# Side-chain swaps in a nanobody against an HxlR-type protein

An arginine on a strand, flanked in the binding site by helices and a proline-rich loop, stands out on this target, a bacterial HTH hxlR-type domain-containing protein. No nanobody here was made or assayed; all structures and binding effects were computed.

Target sequence: MVIQPPKTYSCAFTFTLDKISGKWKSLVLWYLSNGTLRYSELRKHLAPITQKMLTQTLRELEADALIVRTVYPVVPPKVEYSLTPSAQKLVPIFHMLQEWGIEVGGELGVITACGLKK

Starting nanobody: QVQLVESGGGSVQAGGSLRLSCAASGQLSSFSYVGWFRQAPGKEREGVAALDTRNGNTYYADSVKGRFTVSLDNAKNTVYLQMNSLKPEDTALYYCAAWYGDYDDDQRIEDLDYWGQGTQVTVSA

Predicted complex (target, then binder):
């Protein structure tokens, strides 16, 4: 096991982006904002993500203390995911991001399903 | 592309011990899990033990908990199953497996990514 020195950031915003940036990390956090999900439920929400990529994404989020991985001790193990208290603080921010997307993307006519208001 | 080869099976009297080994041709640490499964005649294949390769956590079927221990030796690229206090009910063909991702209820155990050919364990009364 190799222990890496702690990374430092010149700006708090850069720290935030390092933890949640990228298509898959932010989407995982978004779908977990509504509660605990099983691995298969996340995979369905995030199609066409590969199993290898989803597993890597979840492990990184867990290492950054943004999600909780709950393991049912059967063989093979079954796993559920939920947000940590730290990550719960991002939920209002994600909703603001969604609202921006509804407004700007909606005016462009490129939003087909999720997040549309009637 | 990854080969798994089990060894260490055999016959033993009830109360005895055996140690199974599973040598891999590829890096076992690159999988999410490695584990042991068994299939008794006329029964479905069932999970026995699993090890999470990233954090070392182990998981056991209730029927073997406290008697069996799974471990991984990264240097030898080998996973072990130490079986103590063996019972006739433990008689089965034992398989080594390695897989990516988390298993889910909508998957069949047989569809895990890599399997060995199996090694027979026979426990006589």
């Amino acid at each position: 096991m190799v222990i890496q020195p702690p990374k430092t950031y010149s700006c708090a915003f850069t720290f935030t982006l390092d933890k949640i940036s990228g298509k898959w990390k932010s989407l995982v956090l978004w779908y977990l904002s509504n509660g605990t999900l099983r691995y298969s439920e996340l995979r369905k929400h995030l199609a066409p993500i590969t199993q290898k990529m989803l597993t890597q994404t979840l492990r990184e989020l867990e290492a950054d203390a943004l999600i909780v991985r709950t393991v049912y001790p059967v063989v093979p193990p079954k796993v559920e995911y939920s947000l940590t208290p730290s990550a719960q603080k991002l939920v209002p921010i994600f909703h603001m991001l969604q609202e921006w997307g509804i407004e700007v993307g909606g005016e462009l006519g490129v939003i087909t399903a999720c997040g549309l208001k009637k | 592309q990854v080969q798994l080869v089990e060894s260490g099976g055999g016959s033993v009297q009830a109360g005895g011990s055996l140690r199974l080994s599973c040598a891999a041709s590829g890096q076992l640490s690159s999988f999410s899990y490695v584990g042991w499964f068994r299939q008794a005649p006329g029964k479905e294949r069932e999970g026995v033990a699993a090890l999470d390769t990233r954090n070392g956590n182990t998981y056991y079927a209730d029927s073997v908990k406290g008697r069996f221990t799974v471990s991984l030796d990264n240097a030898k690229n080998t996973v072990y199953l130490q079986m103590n206090s063996l019972k006739p009910e433990d008689t089965a063909l034992y398989y080594c497996a390695a897989w990516y991702g988390d298993y889910d209820d909508d998957q069949r155990i047989e569809d895990l990514d890599y399997w060995g050919q199996g090694t027979q364990v026979t426990v006589s009364a």

Numbering runs sequentially along each chain, without an antibody scheme. In the starting model, the binder's Tyr33, Asp52 and Asp102 met that arginine, Arg69, while its Phe37, Ala50, Tyr59 and Trp99 lay against the target's Pro73–Pro77 loop. Each candidate was built on the running best and compared with it.

## Candidate 1: G101D

G101D in CDR3 ranked higher and became the running best. Glycine had only grazed the target. Aspartate formed a salt bridge with the target's Arg69, hydrogen-bonded to Tyr81 and rested against Tyr39 and Val79. The pose shifted: the binder's Asp102 gave up Arg69, and the backbone of its Ser29 and Phe31 bonded to the target's Arg59. The gain may reflect this whole rearrangement.

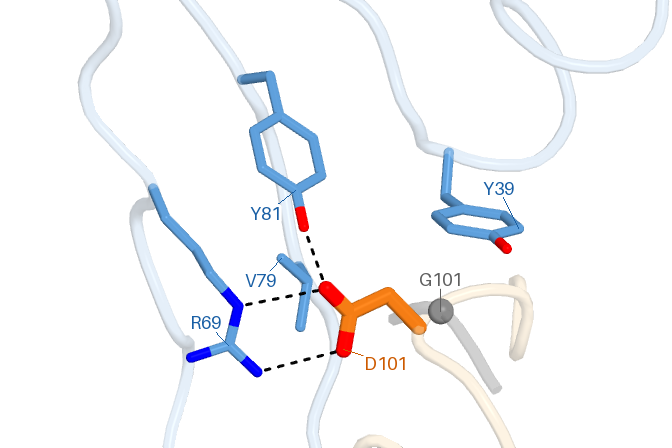
G101D beside the target's Tyr39, Arg69, Val79 and Tyr81, with the old binder laid onto the new pose, the old residue gray, the new one orange and target residues blue. The close-ups each come from a single predicted structure, whose polar contacts are dashed; the text goes by what most predictions agree on, which may be fewer bonds.

## Candidate 2: Y100P

The model judged Y100P, in CDR3, less likely to bind. Tyrosine had covered the target's Tyr39, Gln51, Lys52 and Thr55, whereas proline merely brushed Gln51. The CDR1 backbone bonds to Arg59 also disappeared. Losing the broad ring probably mattered, and proline may have constrained the loop too.

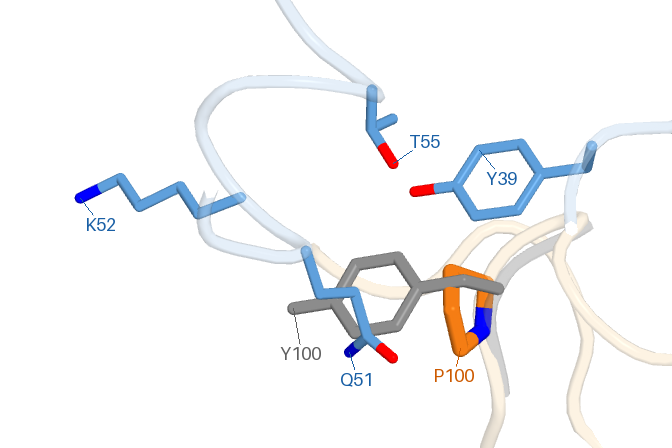
Y100P with the target's Tyr39, Gln51, Lys52 and Thr55.

## Candidate 3: S32T

S32T in CDR1 ranked lower. Both side chains made only glancing contact near the target's Arg59 and Arg69. However, the binder's Ser29 lost its bond to Arg59, and its Asp105 left Lys78. The added methyl may have disturbed the loop's fit.

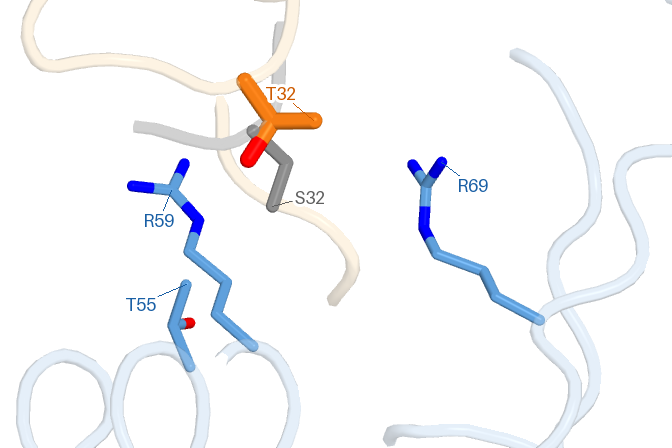
S32T with the target's Thr55, Arg59 and Arg69.

## Candidate 4: Y33R

Y33R in CDR1 was predicted to bind far worse. Tyrosine had hydrogen-bonded to the target's Arg69 and lain against Pro77 and Val79. With arginine, the model found no reliable placement for the binder. Plausibly, a positive charge suited neither the nonpolar patch nor neighboring Arg69.

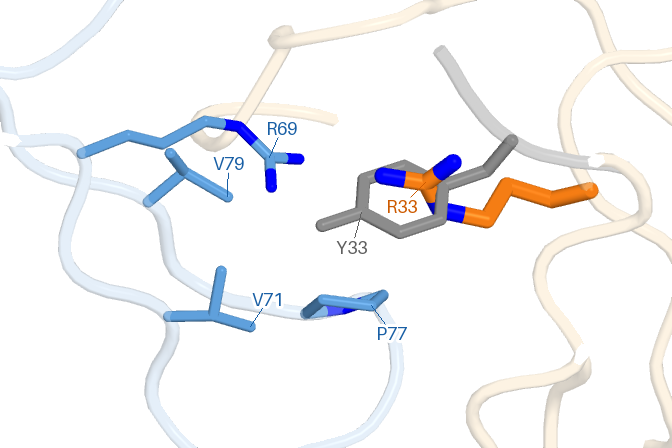
Y33R with the target's Arg69, Val71, Pro77 and Val79.

## Candidate 5: Y33F

Y33F was computed to be favorable and was carried forward. Phenylalanine kept the contacts with the target's Pro77 and Val79 while giving up the bond to Arg69. The ring therefore seemed to be the useful part, perhaps because the binder's aspartates already satisfied Arg69.

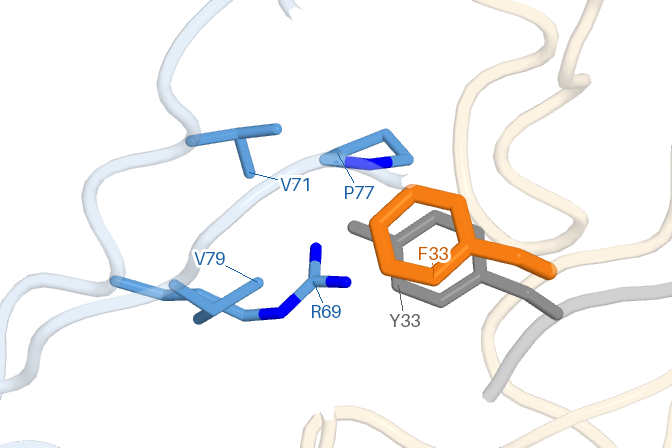
Y33F with the target's Arg69, Val71, Pro77 and Val79.

## Candidate 6: D101G

Reverting with D101G left the ranking about level, so Asp101 stayed. Glycine lost the links to the target's Arg69 and Tyr81. Meanwhile, the binder's Asp102 traded its bond to Gln51 for a salt bridge with Arg38 and contact with Lys78 and Val79. This may have compensated; with Phe33 present, Asp101 appeared dispensable.

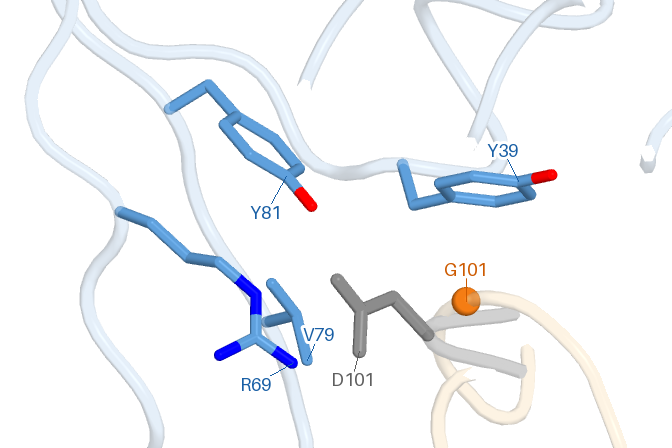
D101G with the target's Tyr39, Arg69, Val79 and Tyr81.

## Candidate 7: D101W

By the score, D101W was inferior. Tryptophan leaned on the target's Tyr39 and bonded to Gln51 in place of the binder's Asp102, but lost aspartate's links to Arg69 and Tyr81. Since glycine had been tolerated, bulk seemed a likelier cause than missing charge alone.

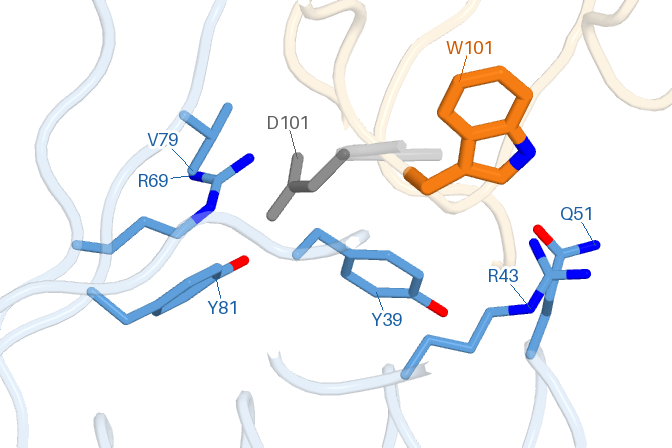
D101W with the target's Tyr39, Arg43, Gln51, Arg69, Val79 and Tyr81.

## Candidate 8: Y59L

Y59L in CDR2 made little difference to predicted binding and was not kept. Leucine retained tyrosine's contacts with the target's Pro73 and Pro77 but not Val71. The binder's Phe37 reached Val75 and its Trp99 reached Pro77, possibly offsetting the loss.

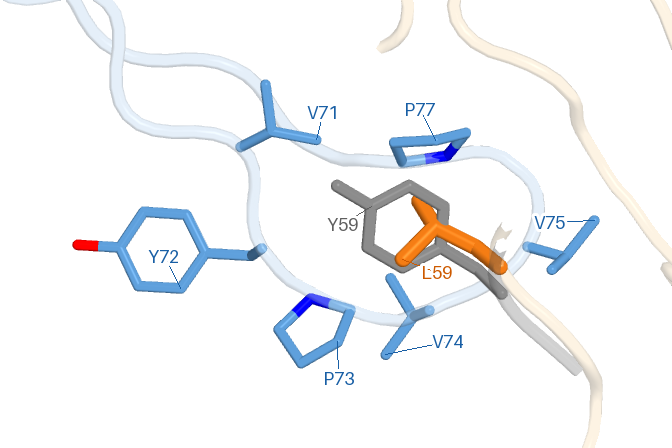
Y59L with the target's Val71, Pro73 and Pro77.

## Candidate 9: F31L

With F31L in CDR1, the model found binding more likely, and this became the running best. Both residues bonded to the target's Arg59 through the backbone. The binder's Asp102 gained a salt bridge with Arg43, but local contacts did not explain the improvement.

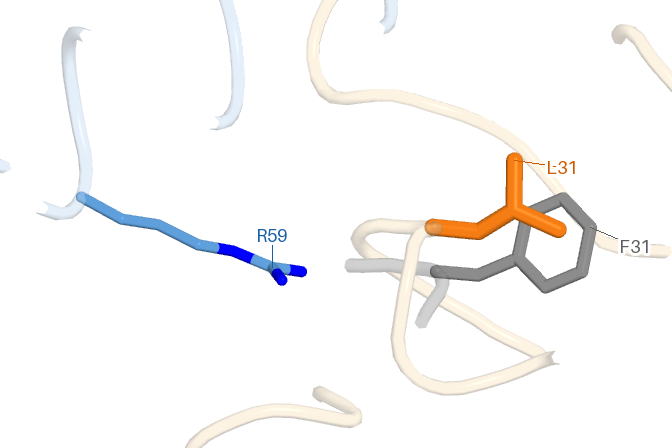
F31L with the target's Arg59.

## Candidate 10: R54Q

R54Q in CDR2 was predicted to bind better and was retained. The binder's arginine had formed a salt bridge with the target's Glu62 while pressing close to the like charges of Arg59 and Arg69. Neutral glutamine still hydrogen-bonded to Glu62. Relief of repulsion likely outweighed the lost salt bridge.

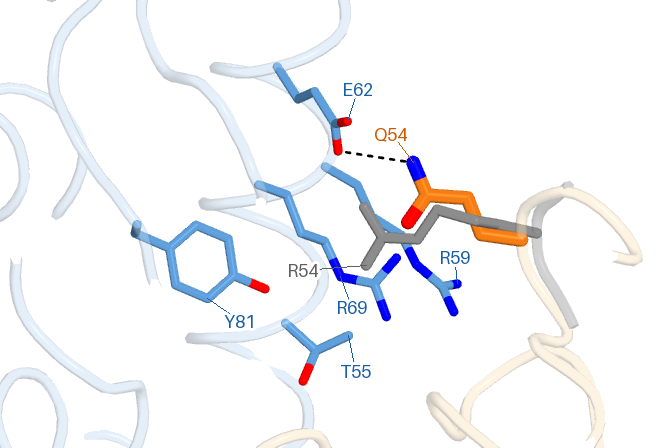
R54Q with the target's Arg59, Glu62 and Arg69.

## Candidate 11: L31A

L31A ranked below the running best. The backbone bond to the target's Arg59 survived, but the binder's Tyr100 lost contact with Lys52. Leucine, preferred over both phenylalanine and alanine, may have been the best size to support the neighboring loops.

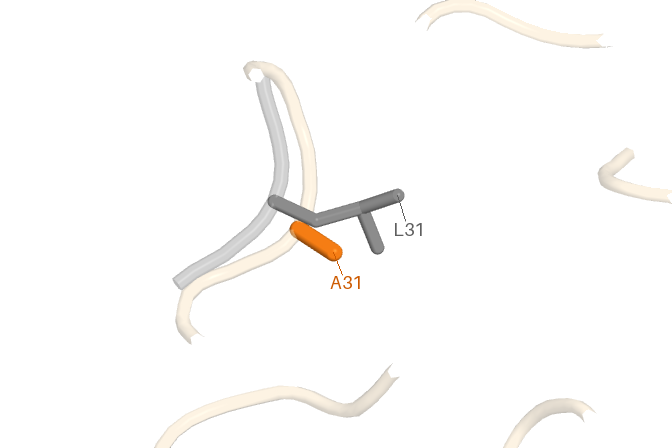
L31A, with no target residue close enough to be drawn.

## Candidate 12: D101I

D101I was computed to be strongly unfavorable. Isoleucine touched the target's Tyr39 and Gln51 but abandoned Arg69, Val79 and Tyr81. The binder's Asp102 took over Arg69 and other hydrogen bonds appeared, yet its Ser29, Phe33 and Gln54 lost Arg59, Val79 and Glu62, respectively. A branched, nonpolar group apparently unsettled this polar spot.

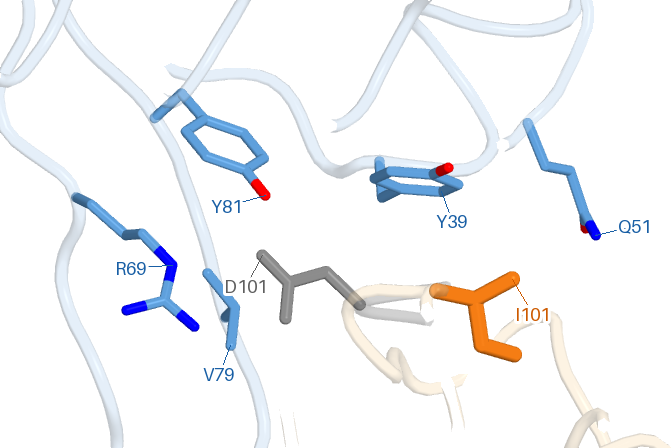
D101I with the target's Tyr39, Gln51, Arg69, Val79 and Tyr81.

## Candidate 13: A50Q

Predicted binding was worse with A50Q in CDR2. Glutamine kept alanine's contact with the target's Pro77, reached Val75 and bonded to the Val74 backbone. Other binder residues also gained contact with this loop, but Tyr59 lost Pro77. Crowding, or partly burying a polar group, may have cost more than the additions returned.

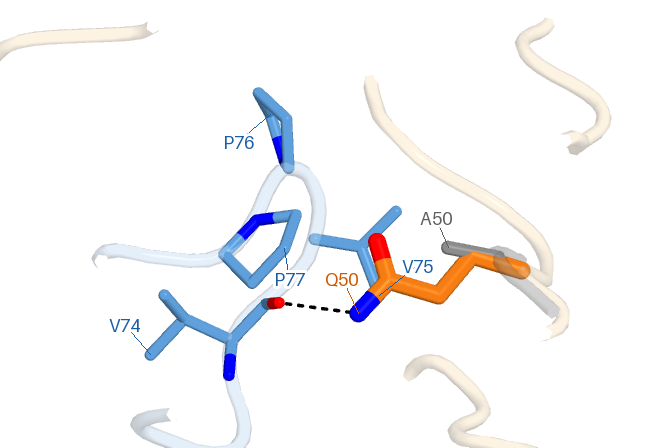
A50Q with the target's Val74, Val75, Pro76 and Pro77.

## Candidate 14: Y100N

Y100N in CDR3 ranked lower. Tyrosine had spanned the target's Gln51, Lys52 and Thr55, while asparagine only skimmed Gln51. The binder's Gln54 and Asp113 also lost their bonds to Glu62 and Gln51. As with proline, a smaller residue seemed unable to replace the ring.

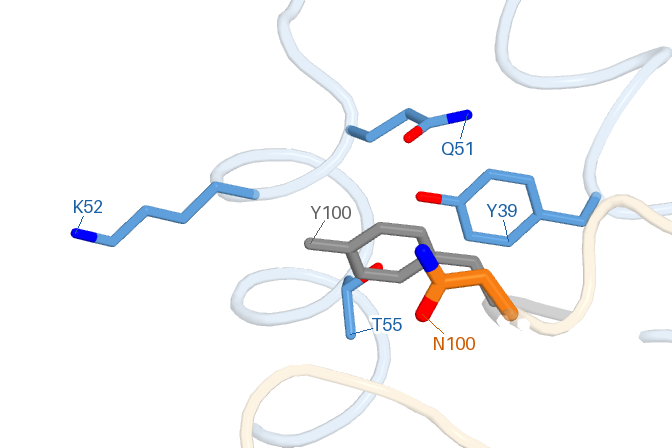
Y100N with the target's Tyr39, Gln51, Lys52 and Thr55.

## Candidate 15: L112V

L112V in CDR3 was inferior by the score. Leucine had lightly touched the target's Pro76; valine made no lasting contact. The binder's Ile109 also left Pro76, and its Asp104 lost Arg38 and Ser40, suggesting that leucine helped hold CDR3 in shape.

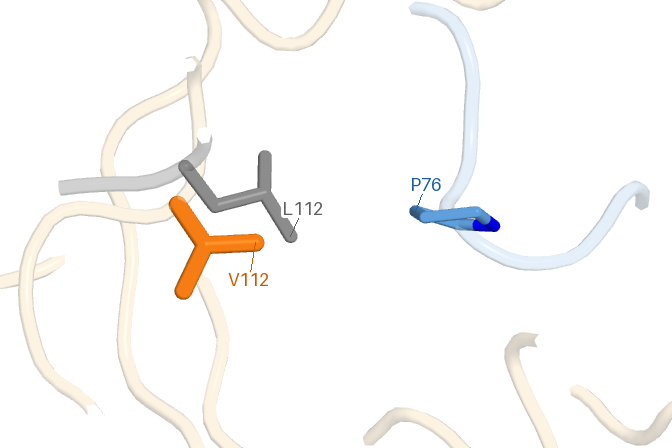
L112V with the target's Pro76.

## The resulting design

Candidate 10 was the best overall, carrying G101D, Y33F, F31L and R54Q. It ranked far above the start, with a confidently predicted interface.

Final nanobody: QVQLVESGGGSVQAGGSLRLSCAASGQLSSLSFVGWFRQAPGKEREGVAALDTQNGNTYYADSVKGRFTVSLDNAKNTVYLQMNSLKPEDTALYYCAAWYDDYDDDQRIEDLDYWGQGTQVTVSA

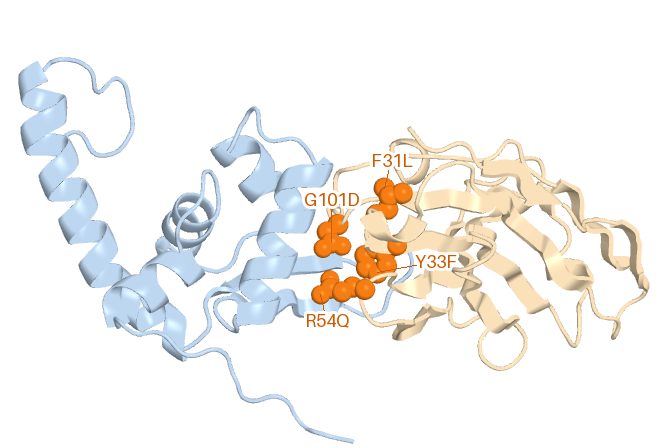
The whole final complex, with the target pale blue, the binder pale orange and side chains that differ from the start as orange spheres.

## What the target wants

Along the target's Val71–Val79 stretch, the predictions favored nonpolar binder side chains: phenylalanine at 33, a small alanine at 50, and tyrosine or leucine at 59. The binder's Phe37, Trp99, Tyr103 and Ile109 surrounded Pro76, though none was varied. Against the helical Gln51, Lys52 and Thr55, the broad Tyr100 ring was preferred.

The target's positive residues paired with binder aspartates: Arg69 with Asp52 and Asp101, Arg43 with Asp102, Arg38 with Asp104, and Lys78 with Asp105. Of these, only position 101 was varied, and it accepted aspartate or glycine. Neutral Gln54 suited the target's Glu62 amid its arginines, while the CDR1 backbone held Arg59.

The predictions argued against arginine at binder positions 33 and 54, bulky nonpolar groups at 101, and enlarging Ser32 or Ala50. They also disfavored shortening Leu31 or Leu112, whose side chains seemed to matter despite scarcely meeting the target.